# Mutating an antibody Fv against aldolase FrzH

The target was aldolase FrzH from leotiomyceta.

Target sequence: MAKHITSSEYDAVIATAYCYVEAMEKGSSKRAKEGFHPDGGIYGYVDGEFKGGSISNLFDFLDQSPEGHKIKAHLDVIAMTPTTAIVKTEVEMNPPETDYTDFLGMVKIDGKWQIVSKIFHSYPR

Starting Fv, numbered sequentially along each chain: VH: EVQLVESGGGLVQPKGSLKLSCAASGFTFSKYGYNWVRQAPGKGLEWVARISTWFKKIVTYYADSVKDRFTISRDDSQSMLYLQMNNLKTEDTAMYYCVRQKYQYWGQGTSVTVSS VL: DIQMTQSPASLSASVGETVTITCRASGNKEGYAAWFQQKQGKSPQLLVYNDNNLADGVPSRFSGSGSGTQYSLKINSLQPEDFGSYYCQHYSDPQYTFGGGTKLEIK

The predicted pose of the binder on its target:
Amino acid sequence: MAKHITSSEYDAVIATAYCYVEAMEKGSSKRAKEGFHPDGGIYGYVDGEFKGGSISNLFDFLDQSPEGHKIKAHLDVIAMTPTTAIVKTEVEMNPPETDYTDFLGMVKIDGKWQIVSKIFHSYPR
Amino acid sequence: EVQLVESGGGLVQPKGSLKLSCAASGFTFSKYGYNWVRQAPGKGLEWVARISTWFKKIVTYYADSVKDRFTISRDDSQSMLYLQMNNLKTEDTAMYYCVRQKYQYWGQGTSVTVSS
Amino acid sequence: DIQMTQSPASLSASVGETVTITCRASGNKEGYAAWFQQKQGKSPQLLVYNDNNLADGVPSRFSGSGSGTQYSLKINSLQPEDFGSYYCQHYSDPQYTFGGGTKLEIK
């Protein structure tokens, strides 16, 4: 049985996740739209209240954010199949002084990896 | 093209009130955050207030000099940004600019004079 | 509140010279700087954001830098149209703070 997940596939998944990280750093939805599927979703708690819905909520948030988010990020591929992946993204952001742990759900569609879900937890400092 | 047009400035007495408006066109208003920035005659720029949304909820921030006296608000259905200014002081005299978040686009300003 | 100390307050230079304007944020609050040009009677225009990114349409003779709480705008090979006032802006959540400004006069 041939190996069905190559090192280049792991690299492609990480490169797609960096579309999200770079969008957060720039405070702009432009780069995020290159990595996210337009039908994607975002889910998590903000100030104890559940938020969930279309990924357009993230795009609007990014376009309404101040410029100049400094980010340190660490990305791990924690699960992968030939057509699916889960990437854990640890984000340290300043400003604002908030950290995130994200789980990015990804699917390979027509040869391209796309993020279809962001599930997040925020850590206000 | 992207346009921001302020209105509602004028002459007002100390302790009075005034409401500024900013009409936006040429882009989808609801997708952006906004700021008010002011400039006293012959002086530098001063940030006044910021408004944004997250999952349709309004989030606002104010400079300490205007906190509890000014209220920034938005009407996404009318593409309008507002600044309600209460208990005005002579030091509030300035040109007031409507600014889209990221500061790429500024209106031309509306002048407010607070004088007895 | 964050204070931004911008220097110099005024500057005279000749066409073709290189000038540097600096800003320093008070305390230990790190953040990002932006730089604006304002010509007399006009609204400010964004030059640089996120310390060192040029805004669209800004000539490459403008450059920004930042480290810690110190930020700089450099203008190489000054042109006559560069006359005007320059402001730094610091963002440290949730505050925006402008520097006091630098009036650049062309000799």

All structures and binding outcomes here came from prediction, and none was measured.

## Trial 1: VH S30D+Y32F + VL Y49Q+D93F

Modelling VH S30D+Y32F + VL Y49Q+D93F suggested essentially unchanged binding. In CDR-H1, D30 kept its backbone hydrogen bond to target Q64, and F32 remained peripheral. VL framework Q49 added a hydrogen bond to target E67, while CDR-L3 F93 lay against target P96 as aspartate had. The starting Fv remained the working design.

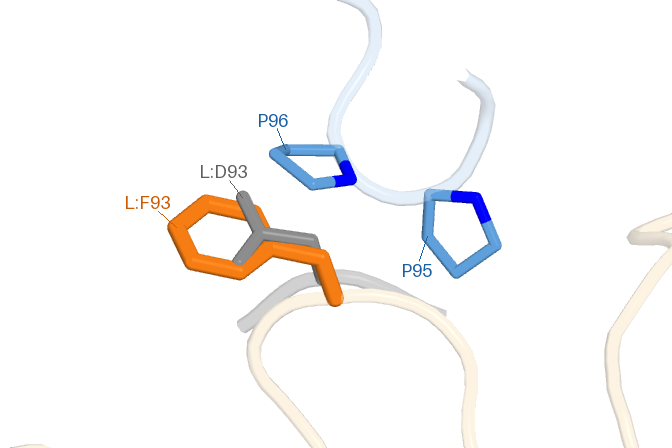
VL D93F beside target P95 and P96, with the old side chain gray, the new one orange and target residues blue. Dashes in these pictures mark polar contacts in a single prediction; the text counts only contacts that most of the models share.

## Trial 2: VL Y32W+Y49N

Compared with the working design, VL Y32W+Y49N showed little change in predicted affinity. CDR-L1 W32 still covered target G68, H69 and K70 and reached P95, suggesting that either aromatic ring suited this loop. VL N49 stayed against target E67. Neither mutation was kept.

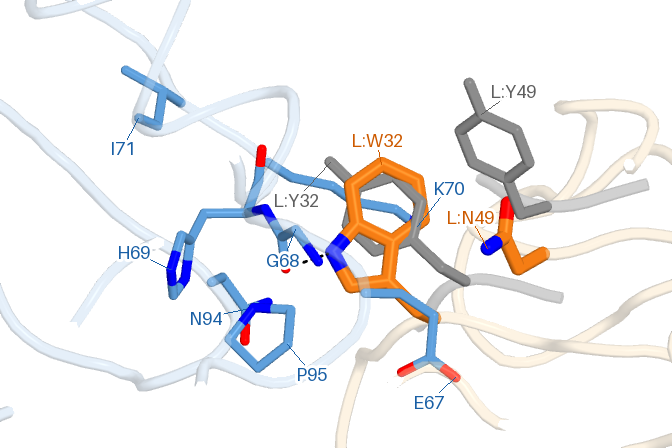
VL Y32W+Y49N near target E67, G68, H69 and K70.

## Trial 3: VL G31W+Y91W

After VL G31W+Y91W, the modelled complex held about as before. CDR-L1 W31 added packing on target N94 and P95, and CDR-L3 W91 reached target H69, but VL Y32 lost its hydrogen bond to the H69 backbone. The extra bulk brought no evident benefit and was dropped.

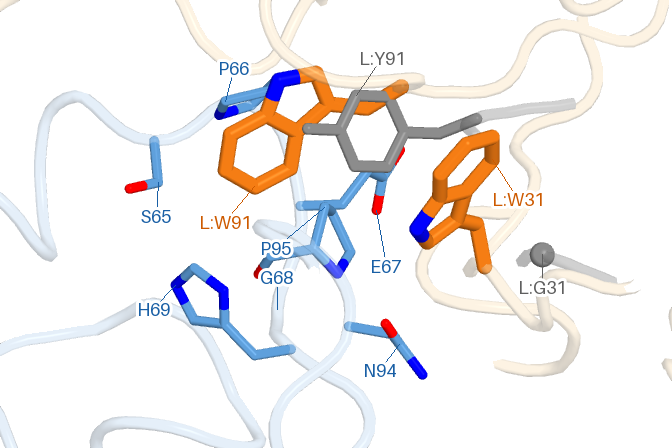
VL G31W+Y91W near target P66, H69, N94 and P95.

## Trial 4: VL Y32R+Y49F+N50Y

With VL Y32R+Y49F+N50Y in place, the binder was predicted to underperform the working design. R32 gave up packing on target G68 and H69, and F49 left target E67. CDR-L2 Y50 reached target K26, apparently too little compensation. The set was discarded.

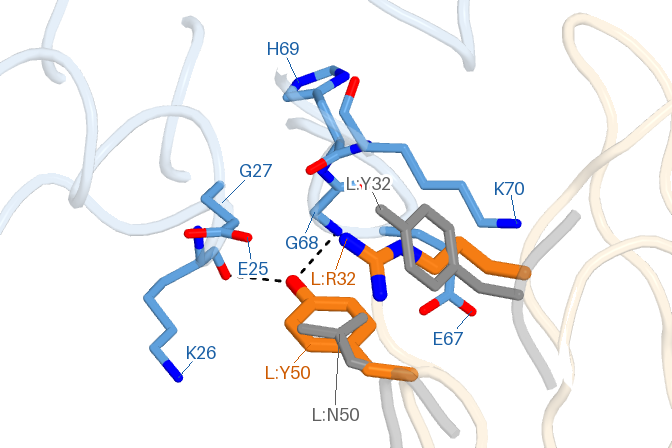
VL Y32R+N50Y near target K26, E67, G68, H69 and K70.

## Trial 5: VH Y32R+W54F

Modelling VH Y32R+W54F suggested better binding, and the pair entered the working design. CDR-H2 F54 kept the hydrophobic contacts with target V46 and F61 but lost N57. R32 only grazed target D63 and Q64, although its charge may have suited the aspartate. The contacts did not clearly explain the gain.

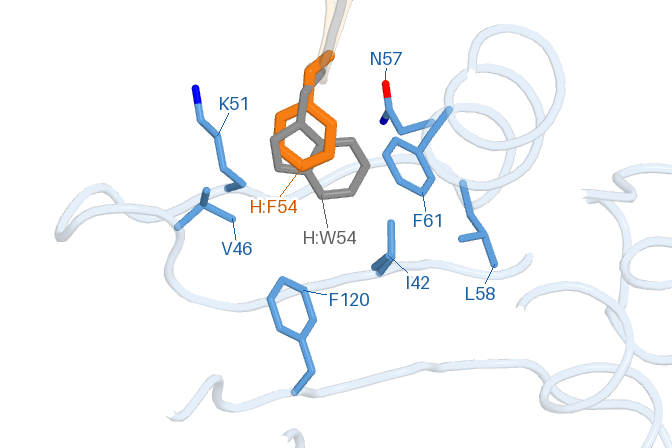
VH W54F near target V46, N57 and F61.

## Trial 6: VH G33S+T53S+F54L

Against the updated working design, VH G33S+T53S+F54L lost predicted affinity and was rejected. CDR-H1 S33 gained hydrogen bonds to target Q64, but S53 kept only its backbone bond there. L54 lost target V46, and neighbouring VH F55 lost target I42 and G52. Thinner CDR-H2 packing plausibly outweighed the new polar contacts.

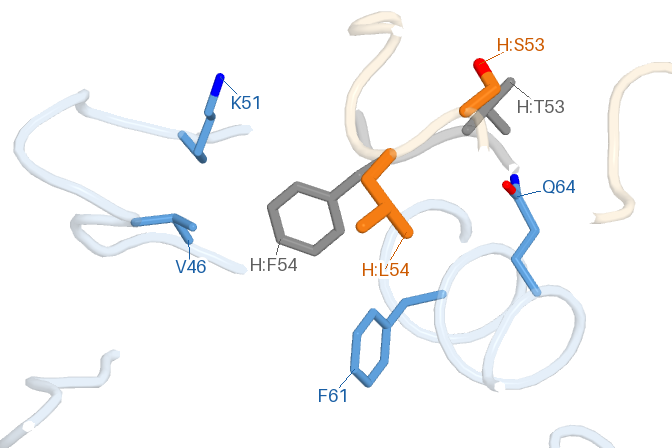
VH T53S+F54L near target V46, F61 and Q64.

## Trial 7: VH T53I+F55W+Y103K + VL G31S

Owing to VH T53I+F55W+Y103K + VL G31S, the modelled complex strengthened. VH I53 traded a side-chain hydrogen bond for packing on target Q64, and W55 covered target I42, K51, G52 and N57 as phenylalanine had. The CDR-H3 K103 backbone bonded to target E67, while VL S31 added contact with target P95.

VH R32 now formed a salt bridge with target D63, although VH K31 and K57 lost theirs with target D60 and E49. All four mutations were carried forward, with no way to apportion credit.

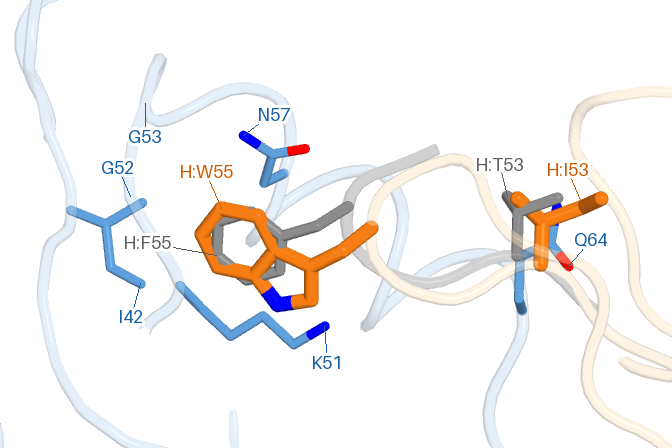
VH T53I+F55W near target I42, K51, G52, N57 and Q64.

## Trial 8: VH G33H + VL S31W+N50K

With VH G33H + VL S31W+N50K in place, predicted binding fell far below the working design. VL W31 spread over target N94, P95 and E97, and VL K50 bonded to the target E25 backbone. VH H33 pressed on target Q64, while VH S30 and I53 lost their backbone bonds to it and VH R32 lost its salt bridge. VL W31 had been tolerated in trial 3, so crowding by histidine seemed a likelier cause. Nothing was kept.

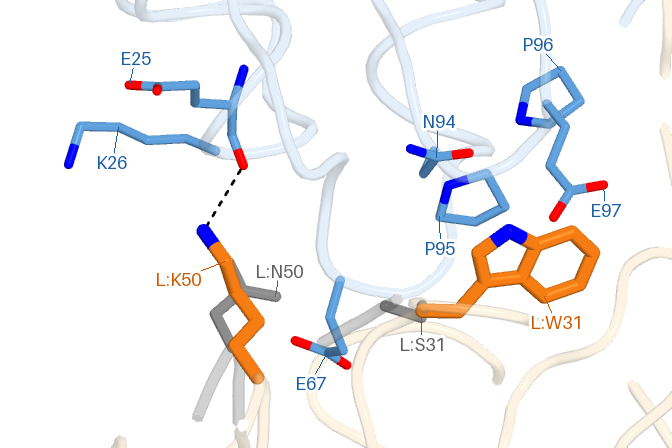
VL S31W+N50K near target E25, E67, N94, P95 and E97.

## Trial 9: VH Q101Y+K103Y

Modelling VH Q101Y+K103Y suggested poorer binding, and the pair was dropped. In CDR-H3, Y101 bonded to the target L62 backbone and packed from D63 to P66, while Y103 lost the backbone bond to target E67. That loss, or an awkward fit for the ring at 101, may have outweighed the broader contact.

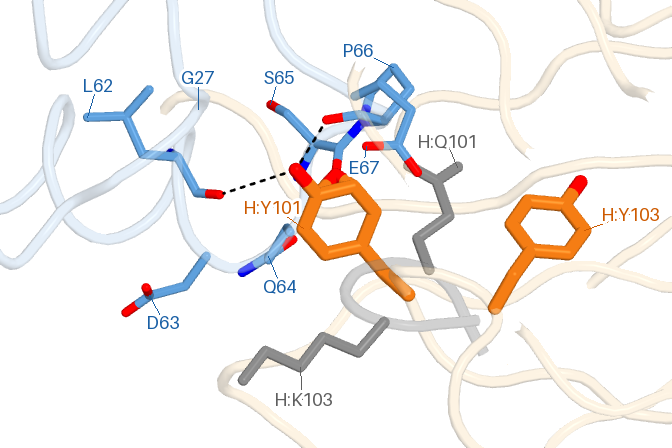
VH Q101Y+K103Y along target L62 through E67.

## Trial 10: VL S31V+Y91F

Relative to the working design, VL S31V+Y91F showed about the same predicted affinity and was not adopted. V31 exchanged its backbone bond to target K70 for packing on N94. F91 retained target P66 and P95, suggesting that the tyrosine hydroxyl was dispensable against these prolines.

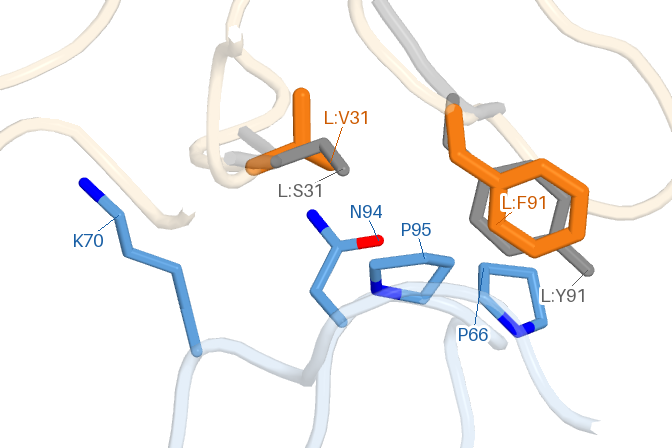
VL S31V+Y91F near target P66, K70, N94 and P95.

## Trial 11: VH S52M+K57E+Q101T

Owing to VH S52M+K57E+Q101T, the modelled complex strengthened, and all three joined the working design. In CDR-H2, flexible M52 packed on target F61, Q64 and S65, where serine had only brushed Q64. Compact T101 bonded to the target Q64 backbone and packed on S65 and P66. E57 made little contact, though its charge probably suited nearby target K51. VH W55 also gained a bond to the target G52 backbone.

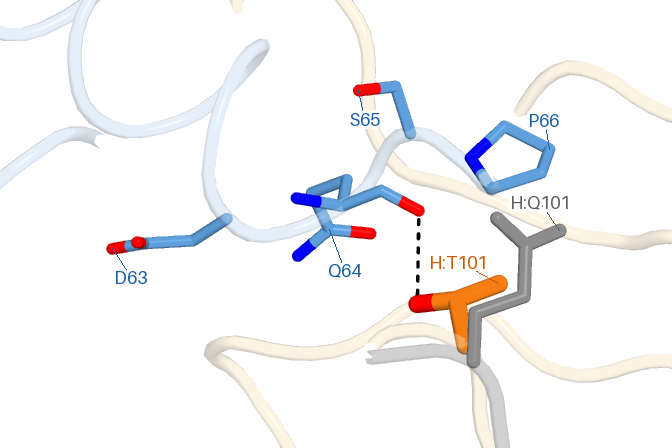
VH Q101T beside target Q64, S65 and P66.

## Trial 12: VH R32K+I53R + VL S31A+Y32D

With VH R32K+I53R + VL S31A+Y32D in place, the binder was predicted to trail the working design. VH K32 kept the charge but lost arginine's bonds to target D63, and R53 stopped packing on target Q64. VL A31 lost its backbone bond to target K70. VL D32 formed a salt bridge with that lysine but surrendered the ring's broad packing. The set was discarded.

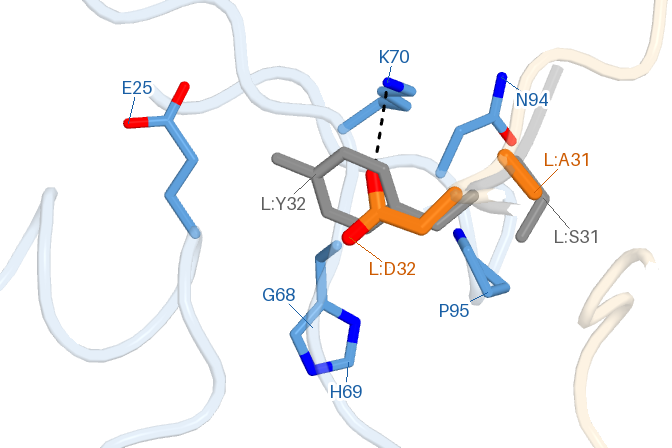
VL S31A+Y32D near target G68, H69, K70 and P95.

## Trial 13: VH G33Q+F54W

Modelling VH G33Q+F54W suggested much poorer binding, and neither was kept. Q33 packed on target Q64 and bonded to its backbone, replacing glycine's backbone-to-backbone bond, while VH R32 lost target D63. W54 kept target V46 and F61 but lost K51. The resemblance to trial 8 again suggested crowding at VH 33.

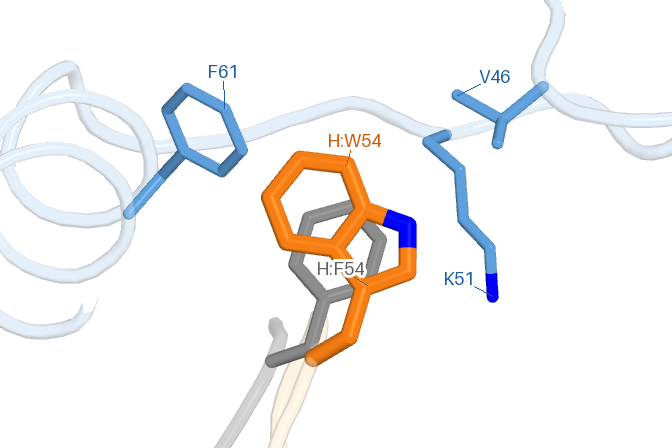
VH F54W near target V46, K51 and F61.

## Trial 14: VH R32Y+M52L+W55F + VL D93N

Compared with the working design, VH R32Y+M52L+W55F + VL D93N lost predicted affinity and was rejected. VH Y32 lost the bonds to target D63, L52 no longer reached target F61 or S65, and F55 lacked tryptophan's hydrogen bond to target G52. VL N93 shifted from target P95 to P96. A new salt bridge between VH E57 and target K51 apparently did not compensate.

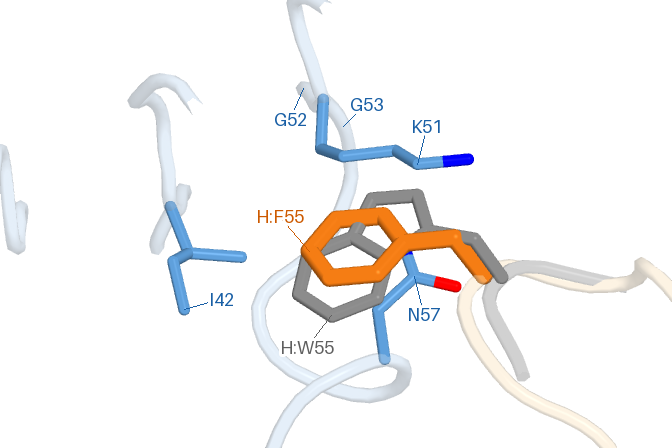
VH W55F near target I42, K51, G52 and N57.

## Trial 15: VH T101L + VL S31Q+Y32E

Owing to VH T101L + VL S31Q+Y32E, the modelled complex weakened, so the working design stood. VH L101, lacking a hydroxyl, lost the bond to target Q64 and most packing. VL Q31 kept its backbone bond to target K70, but VL E32 lost target E25 and G68. Either loss could have contributed.

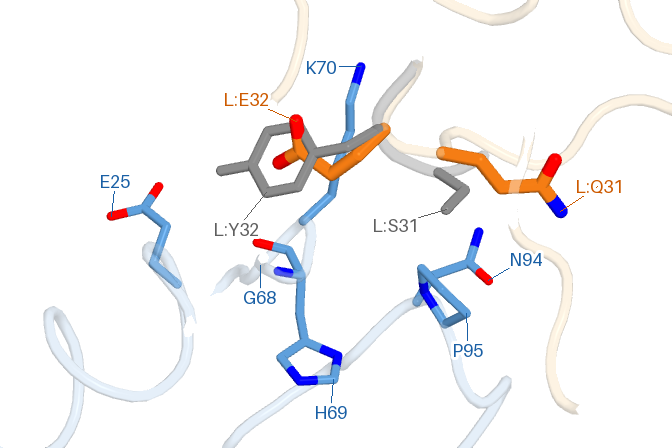
VL S31Q+Y32E near target E25, G68, H69 and K70.

## Trial 16: VH K31T+K102F + VL K29R+Y32D

With VH K31T+K102F + VL K29R+Y32D in place, predicted binding dropped far below the working design. CDR-H3 K102 had donated hydrogen bonds to the backbone of target G27, L62 and S65. Phenylalanine could not, and only rested on target S28. VH T31 gained a backbone bond to target Q64, and VL R29 and D32 formed salt bridges with target E97 and K70. Losing the lysine probably mattered most, though VL 32 also lost its ring. Nothing was retained.

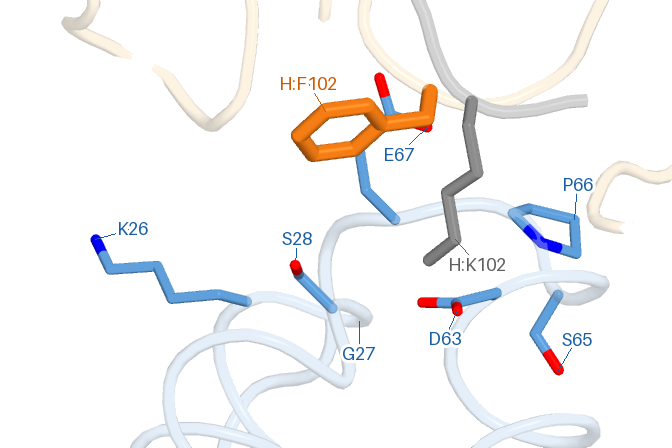
VH K102F near target G27, S28, D63 and S65.

## Trial 17: VH G33S+R50S+T101L + VL Y32G

Modelling VH G33S+R50S+T101L + VL Y32G suggested poorer binding, and the set was dropped. VH S33 contacted target Q64, but the VH R32 salt bridge disappeared. CDR-H2 S50 no longer reached target P66, L101 lost the bond to target Q64, and VL G32 abandoned target G68 through K70. These losses could not be ranked.

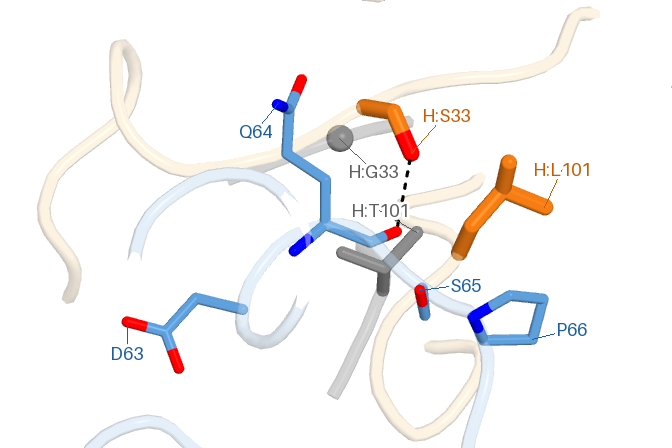
VH G33S+T101L near target D63, Q64, S65 and P66.

## The resulting design

The best design came from trial 11 and carried VH Y32R+S52M+T53I+W54F+F55W+K57E+Q101T+Y103K + VL G31S. It was predicted to bind far better than the starting Fv, with a confidently modelled interface.

Final sequence: VH: EVQLVESGGGLVQPKGSLKLSCAASGFTFSKRGYNWVRQAPGKGLEWVARIMIFWKEIVTYYADSVKDRFTISRDDSQSMLYLQMNNLKTEDTAMYYCVRTKKQYWGQGTSVTVSS VL: DIQMTQSPASLSASVGETVTITCRASGNKESYAAWFQQKQGKSPQLLVYNDNNLADGVPSRFSGSGSGTQYSLKINSLQPEDFGSYYCQHYSDPQYTFGGGTKLEIK

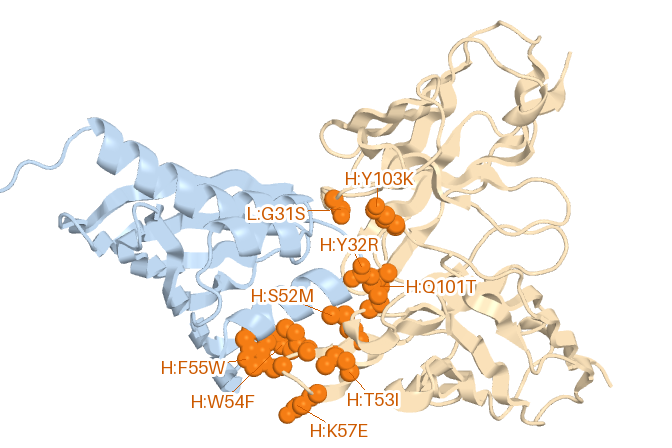
The whole final complex, with the target pale blue, the binder pale orange and side chains that differ from the start as orange spheres.

## What FrzH wants from a binder

Because mutations always came in groups, preferences at single positions remained inferences. Around target L62 through P66, the predictions favored VH R32 for the salt bridge to D63, glycine at VH 33, a small hydrogen-bonding threonine at VH 101, and VH K102 to engage the target backbone. They favored hydrophobic VH M52 and I53 against target Q64, with aromatic VH F54 and W55 over target I42, V46, K51 and F61.

On VL, they favored an aromatic residue at 32 across target G68 through K70 and another at 91 against target P66 and P95. VL D51 supplied a salt bridge to target K70 but was never varied. VL 31, 49 and 93 appeared more permissive.

The predictions argued against any side chain tried at VH 33, especially large ones, against leucine or tyrosine at VH 101, and against replacing VH K102 with phenylalanine or the VL 32 ring with a charged residue or glycine. New salt bridges did not rescue designs that lost established packing and hydrogen bonds.